Mutating a nanobody against an HTH cro/C1-type domain-containing protein

A surface that mixes nonpolar side chains with charged ones poses a chemical problem: a binder must cover the former without stripping water from polar groups that it cannot then pair. Here that surface was formed by the helices and loops of an HTH cro/C1-type domain-containing protein, and the binder was a 113-residue nanobody. All structures and outcomes were computed, and nothing was measured in the laboratory.

Target sequence: MTPPDDEEPTGIHCRLDELLAERGMTLAHLSALVGVSVVNLSILKNDRARAIRYSTLVAVCRALDCEVGDLLVRAR

Starting nanobody: QVQLQESGGGLVQAGGSLRLSCAASGNDIADSVMGWYRQAPGKEREFVAAINSIGITAYADSVKGRFTISRDNAKNTVYLQMNSLKPEDTAVYYCASPGTDYWGQGTQVTVSS

In silico complex, binder last:
């Protein structure tokens, strides 16, 4: 069994950059609204998250007024 | 469908204060993130402030410490208290939920030097 490889593609793309740009918000603004560190949000934004709590998904989607499927899509 | 109506703008001298209101009708906004945005002539619309359903706030760096966003869910209303106003705060101010494409007419704030 091999430990997770941080460099291996997850197969999921996070559209956080696009959603933030559309709303004129920064990662720091989202971090404040959601209560999740900028570091953890950056991991999500850069498609490096291997797991995400449902509570974090709900908080992020509420702050961005979007659905989970607007935020996370299958990578092409 | 939520309808949003901004009010409270006007002409004020630099250093002055204004309080903007955003009254919502249709649906209850208590569970929504609400925000204020502004657009000066010839510039892109920019984020000013937001407040989530439990009262946690975020502010643009340019207004932090001078502006305060708040909500009164009983009145289905969001407020922006603007203190220590500067000429660069001159803009039309809009209320919206992040992610909506609905922008009302806004309320004009003009800060004279």
């Amino acid at each position: 069994m091999t430990p997770p490889d941080d460099e291996e593609p997850t197969g999921i793309h996070c559209r956080l950059d696009e959603l933030l740009a559309e709303r004129g918000m920064t990662l720091a603004h989202l971090s404040a609204l959601v209560g999740v560190s900028v570091v953890n949000l950056s991991i999500l934004k850069n498609d490096r998250a291997r797991a995400i709590r449902y509570s974090t998904l709900v908080a992020v989607c509420r702050a961005l007024d979007c659905e989970v499927g607007d935020l996370l899509v299958r990578a092409r | 469908q939520v309808q949003l109506q901004e009010s409270g703008g006007g002409l004020v001298q630099a250093g002055g204060s204004l309080r903007l209101s955003c009254a919502a009708s249709g649906n209850d906004i208590a569970d929504s993130v609400m925000g204020w945005y502004r657009q000066a002539p010839g510039k892109e619309r920019e984020f000013v402030a937001a407040i989530n359903s439990i009262g946690i706030t975020a502010y643009a760096d340019s207004v932090k410490g001078r502006f305060t966003i708040s909500r009164d869910n009983a009145k289905n209303t969001v407020y922006l208290q603007m203190n220590s106003l500067k000429p660069e705060d001159t803009a039309v101010y809009y209320c919206a939920s992040p992610g909506t494409d609905y922008w009302g007419q806004g309320t004009q704030v003009t800060v004279s030097s």

Residues are numbered sequentially along each chain, not by an antibody scheme. Every mutation was in the nanobody, and each round was compared with its parent, the best design up to that point.

Round 1 combined V33->L in CDR1 with P98->Y in CDR3. V33 had packed against target A63, and P98 against target R23 and M25. The pair ranked about level with the parent and was not kept. The new leucine reached target L33 as well as A63, while the tyrosine held R23 but lost M25. Binder Y37 gained a hydrogen bond to the target R23 backbone, and binder A50 lost target L33, so gains and losses may have cancelled.

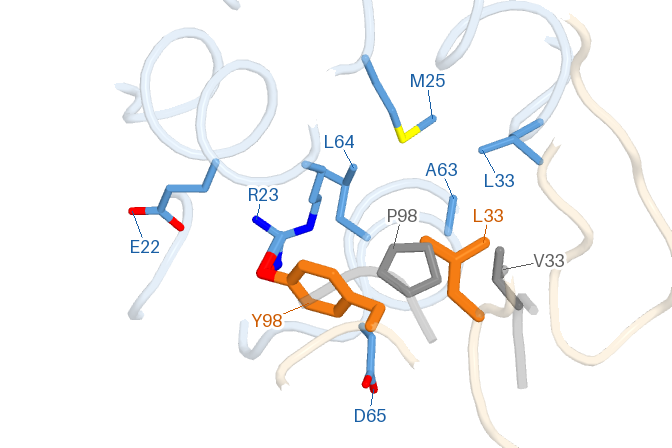
V33->L and P98->Y near target R23, M25, L33 and A63, with old side chains gray, new ones orange and target residues blue. Each close-up shows one of several predicted models, with close polar atoms joined by dashes; only those that persist from model to model count as bonds in the text.

Round 2 tested S32->Y in CDR1, where the serine had no consistent contact. The predicted effect was negative. The variant had no reliable binding pose, so contacts could not explain the loss.

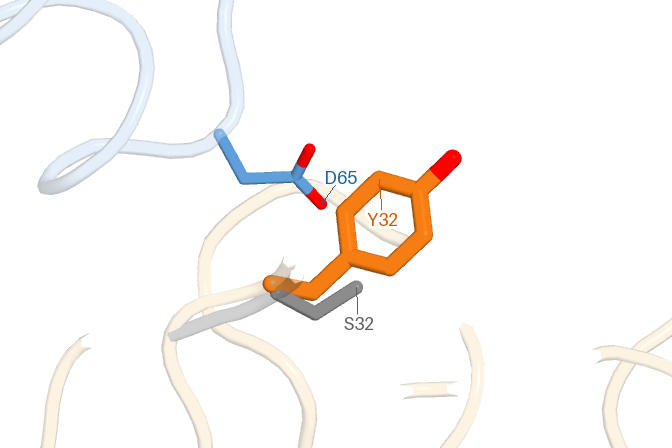
S32->Y overlaid on the parent's pose, near target D65.

Round 3 made Y59->L in CDR2, whose backbone had hydrogen-bonded to target H29. The predicted effect was neutral, and the parent stayed. The leucine only grazed H29, suggesting that neither the ring nor that bond mattered much.

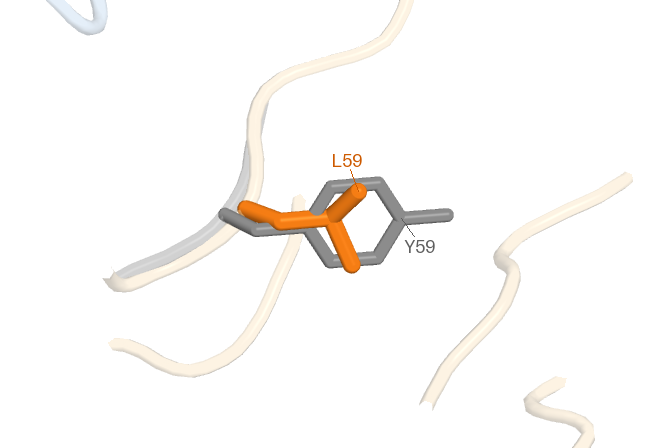
Y59->L, with no target residue close enough to be drawn.

In round 4, V33->Y and P98->H replaced the valine on target A63 and the proline on target R23 and M25. The variant ranked lower and could not be placed reliably. Either ring might have crowded a spot previously filled by a compact side chain.

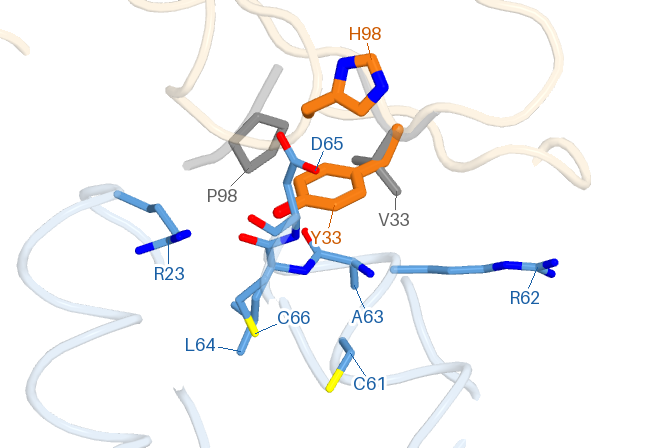
V33->Y and P98->H overlaid on the parent's pose, near target R23 and residues C61 to C66.

Round 5 introduced I56->N in CDR2, where isoleucine had only brushed target A32 and L33. This mutation was expected to help, and the variant became the parent. N56 packed on target L33 and hydrogen-bonded to its backbone, while binder Y37 gained a bond to the target R23 backbone. Helix ends often expose unpaired carbonyls, and the amide probably supplied a partner that isoleucine could not.

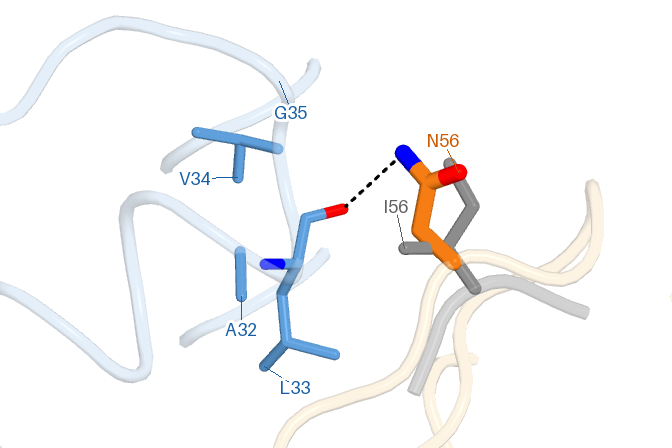
I56->N beside target A32, L33, V34 and G35.

Round 6 tried P98->L, again removing the proline that lay against target R23 and M25. It ranked lower. The leucine made only glancing contact with target M25, A63, L64 and D65, and no longer packed on R23. Proline's compact ring, or its restraint of the loop, probably suited this spot better.

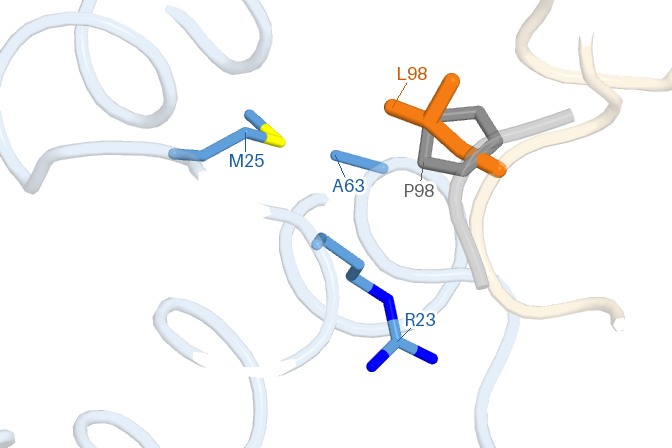
P98->L near target R23, M25 and A63.

Round 7 made A58->Y in CDR2, at an alanine packed against target H29 and L33. The predicted effect was strongly negative, and no dependable pose emerged. A methyl group lying against a helix probably left too little room for a ring.

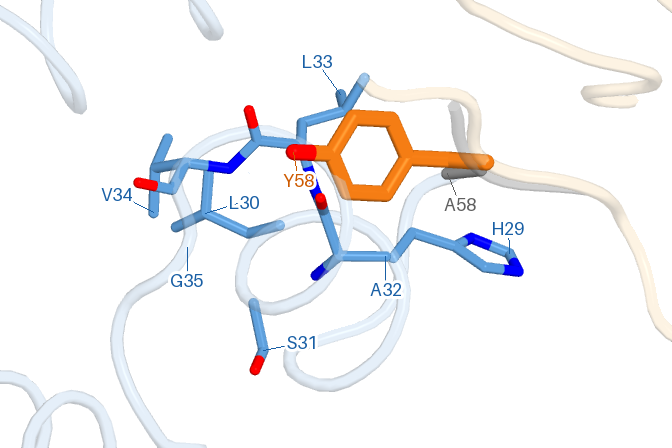
A58->Y overlaid on the parent's pose, beside target residues H29 to G35.

Round 8 paired N56->I with G99->Y in CDR3. N56 had bonded to and packed on target L33, whereas G99 had just skimmed target R23 and L64. The variant ranked far lower, with its placement uncertain. The reversion removed a hydrogen-bonding group, but the starting design had docked with isoleucine there, so the tyrosine probably contributed too.

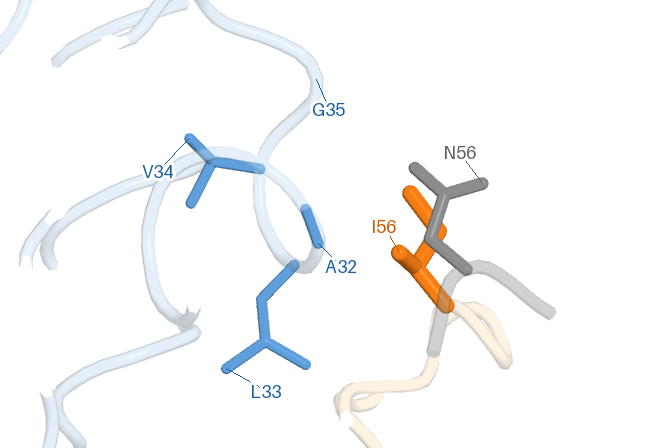
N56->I beside target A32, L33, V34 and G35.

Round 9 combined N56->D and Y59->F, at the residues bonded to the target L33 backbone and target H29, respectively. The pair was expected to hurt badly and gave no trustworthy pose. Aspartate cannot donate a hydrogen bond to a carbonyl, and position 59 had tolerated leucine earlier. That made the aspartate the likelier cause, although it was not tested alone.

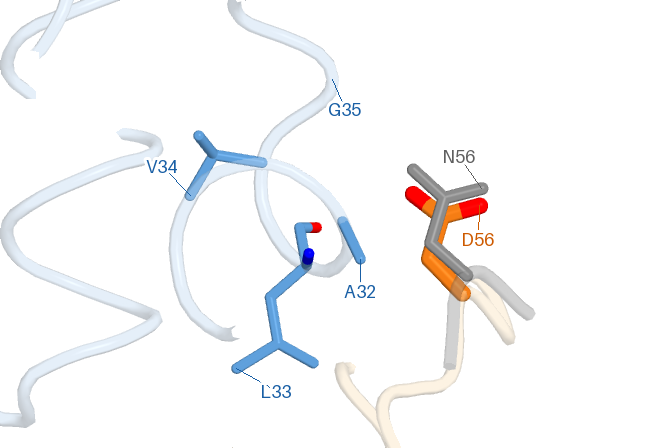
N56->D beside target A32, L33, V34 and G35.

Round 10 joined A50->G in CDR2 to G99->Y. A50 had packed on target L33, and G99 had lain lightly against target R23 and L64. This design ranked far below the parent and lacked a settled pose. Removing a packing methyl, adding bulk in CDR3, or both could have been responsible.

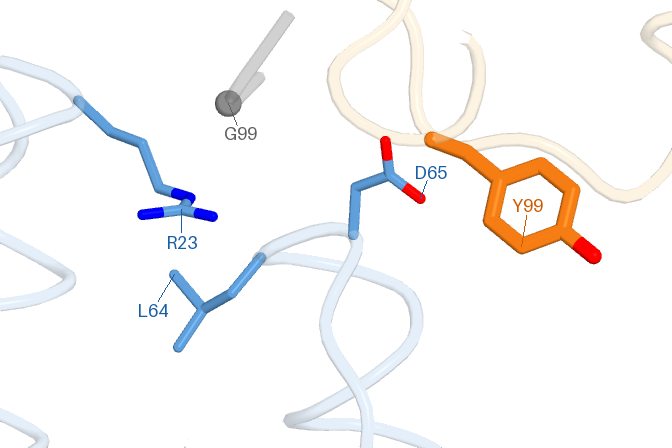
G99->Y overlaid on the parent's pose, near target R23, L64 and D65.

In round 11, D31->W in CDR1 accompanied G99->Q. The old residues had made only marginal contacts, D31 with target R62 and G99 with target R23 and L64. The predicted effect was strongly negative, with no reliable complex to inspect. Light contact did not necessarily mean spare room, and glycine may also have allowed a backbone shape that glutamine disfavored.

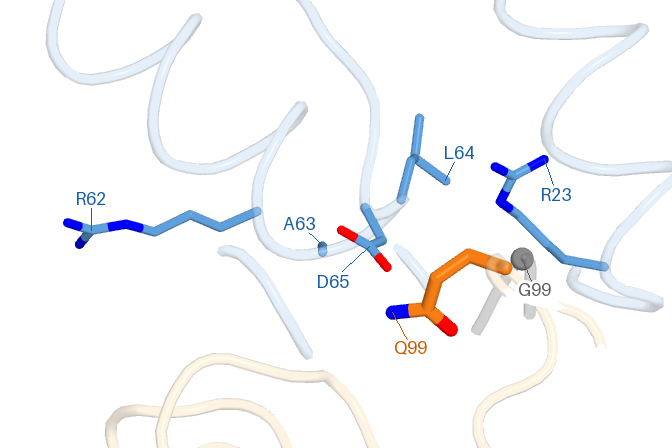
G99->Q near target R23 and residues R62 to D65.

Round 12 tested P98->Y alone, replacing the proline on target R23 and M25. It was expected to hurt. The tyrosine lost R23 and merely brushed target M25, A63 and D65. In round 1 it had kept R23 as part of a neutral pair, so its fit seemed to depend on the residues at binder positions 33 or 56.

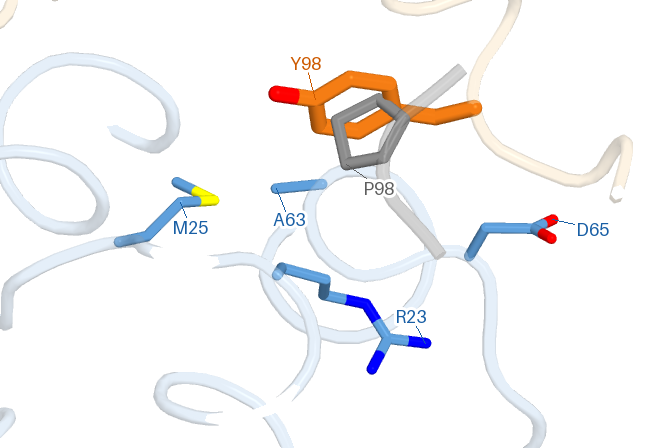
P98->Y near target R23, M25, A63 and D65.

Round 13 changed CDR3 with S97->H and G99->Q. S97 had grazed target D65, and G99 target R23 and L64. The variant ranked much lower and was not docked with confidence. Two larger side chains flanking binder P98 may have distorted this short loop.

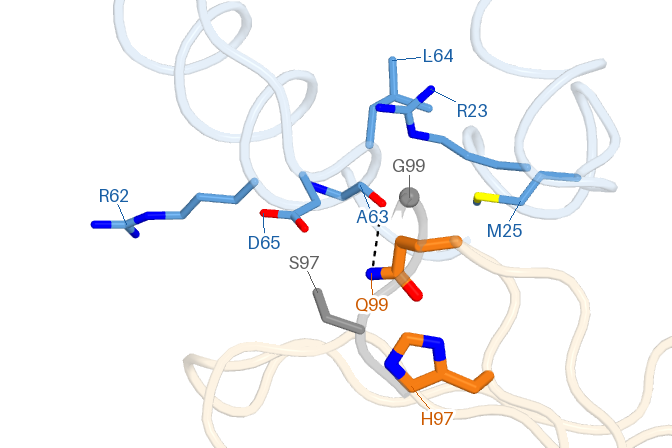
S97->H and G99->Q near target R23, M25, L64 and D65.

Round 14 made A50->Y and A58->W. Both alanines had packed on target L33, and A58 also on target H29. A large negative effect was predicted, and the pose was unresolved. As in round 7, aromatic bulk probably kept the nanobody from lying close to this helix.

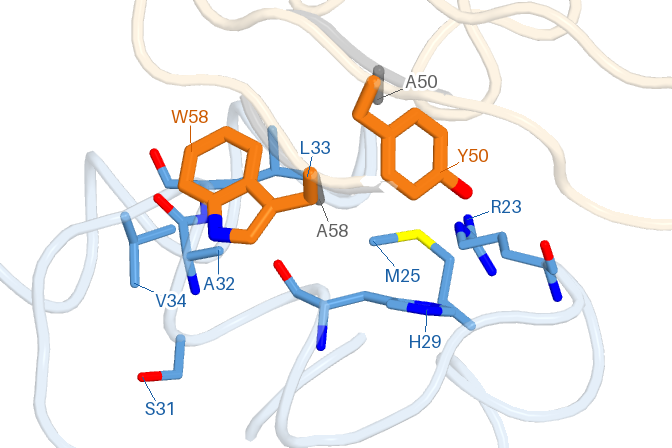
A50->Y and A58->W overlaid on the parent's pose, near target M25, H29, A32 and L33.

Round 15 combined S32->Y with N52->T in CDR2. S32 had lacked a steady partner, while N52 had hydrogen-bonded to the target L33 backbone. The pair ranked higher and was carried forward. Y32 packed on target D65, and T52 on target L33 and A63. Binder V33 gained packing and a backbone hydrogen bond with D65, and binder Y37 packed on target R23, although binder P98 lost target M25. Threonine's methyl plausibly suited the nonpolar patch, with N56 still available to bond the backbone. S32->Y alone had ranked lower on the starting design, so context seemed important, and neither mutation could be credited separately.

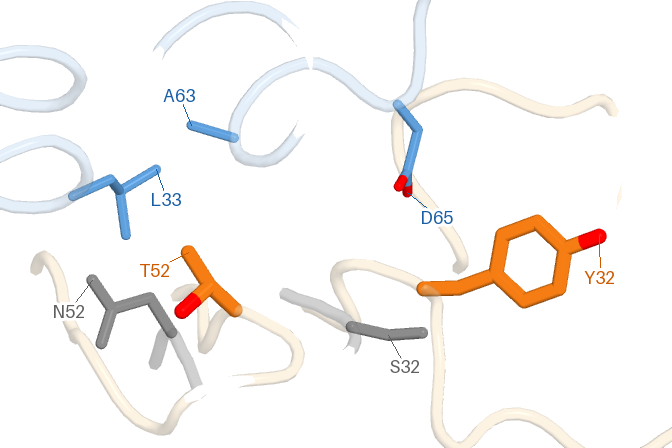
S32->Y and N52->T with target L33, A63 and D65.

Round 16 paired D31->E, at a residue now grazing target D65, with G99->L, at one grazing target R23, L64 and D65. Together they were expected to hurt severely, and no convincing pose was found. Glutamate might have been repelled by D65, though this variant also shared the loss of G99 with several low-ranking ones.

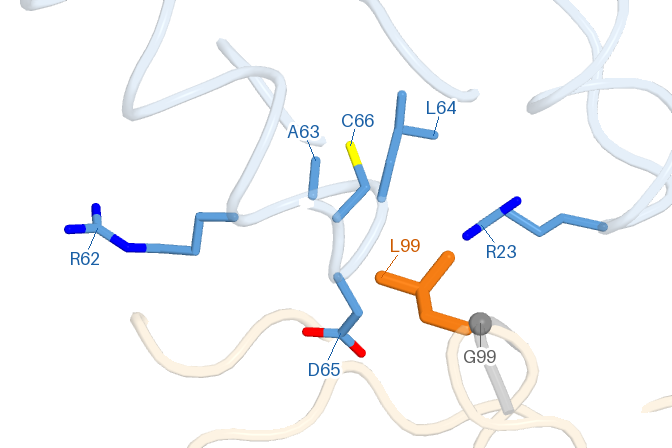
G99->L overlaid on the parent's pose, near target R23, L64 and D65.

Round 17 placed A58->Q at the alanine resting on target H29 and L33. It ranked far lower, without a reliable pose. A flexible polar side chain had thus fared poorly just as the aromatic ones had, pointing to size as the likely limit.

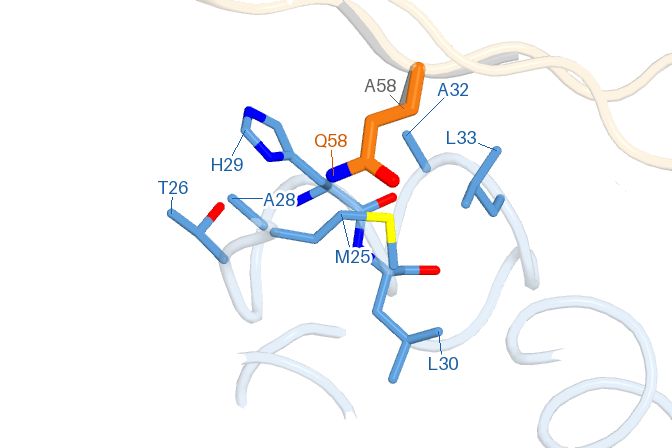
A58->Q overlaid on the parent's pose, near target H29, A32 and L33.

Round 18 made Y32->H, at the tyrosine packed on target D65. The predicted effect was positive, and the mutation was kept. H32 preserved the packing and added a hydrogen bond to D65, although the backbone bonds from binder V33 to D65 and from binder Y59 to target H29 were lost. The smaller ring probably placed its NH where the aspartate could accept a bond.

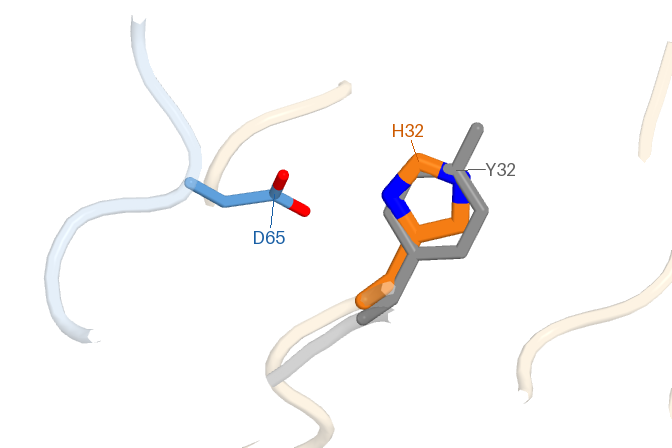
Y32->H beside target D65.

That variant was the best overall. Carrying S32->H, N52->T and I56->N, it ranked far above the start and had a confidently predicted interface.

Final nanobody: QVQLQESGGGLVQAGGSLRLSCAASGNDIADHVMGWYRQAPGKEREFVAAITSIGNTAYADSVKGRFTISRDNAKNTVYLQMNSLKPEDTAVYYCASPGTDYWGQGTQVTVSS

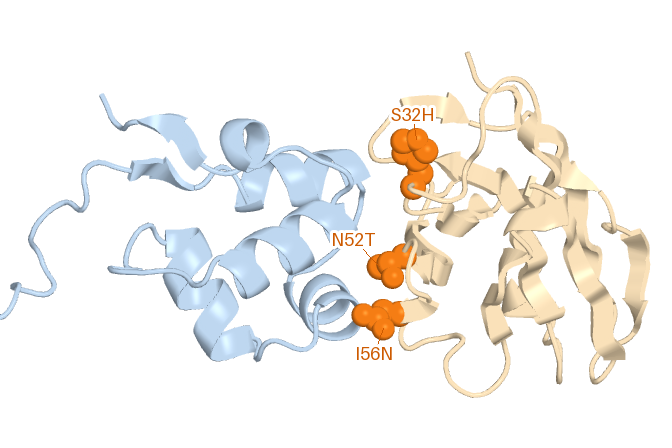
The final complex, with the target pale blue, the binder pale orange and side chains that differ from the start as orange spheres.

Against this target, the predictions favored compact side chains around the nonpolar patch and well-placed hydrogen bonds at its edges. Target L33 was covered by binder A50, T52, N56 and A58, with a neutral amide at 56 bonding to its backbone. Target D65 was best served by a ring able to donate a hydrogen bond, binder H32, while binder V33 packed on D65 and A63. Target R23 was held by binder Y37 and P98. Binder F47 covered target M25 and H29, and binder I54 lay on target R62, although Y37, F47 and I54 were never varied.

The predictions most clearly disfavored enlarging binder A58, and replacing P98 on its own with leucine or tyrosine also ranked lower. Every variant that altered A50 or G99, or put an acid at 56, ranked far lower, but each carried a second mutation, so those warnings were less certain.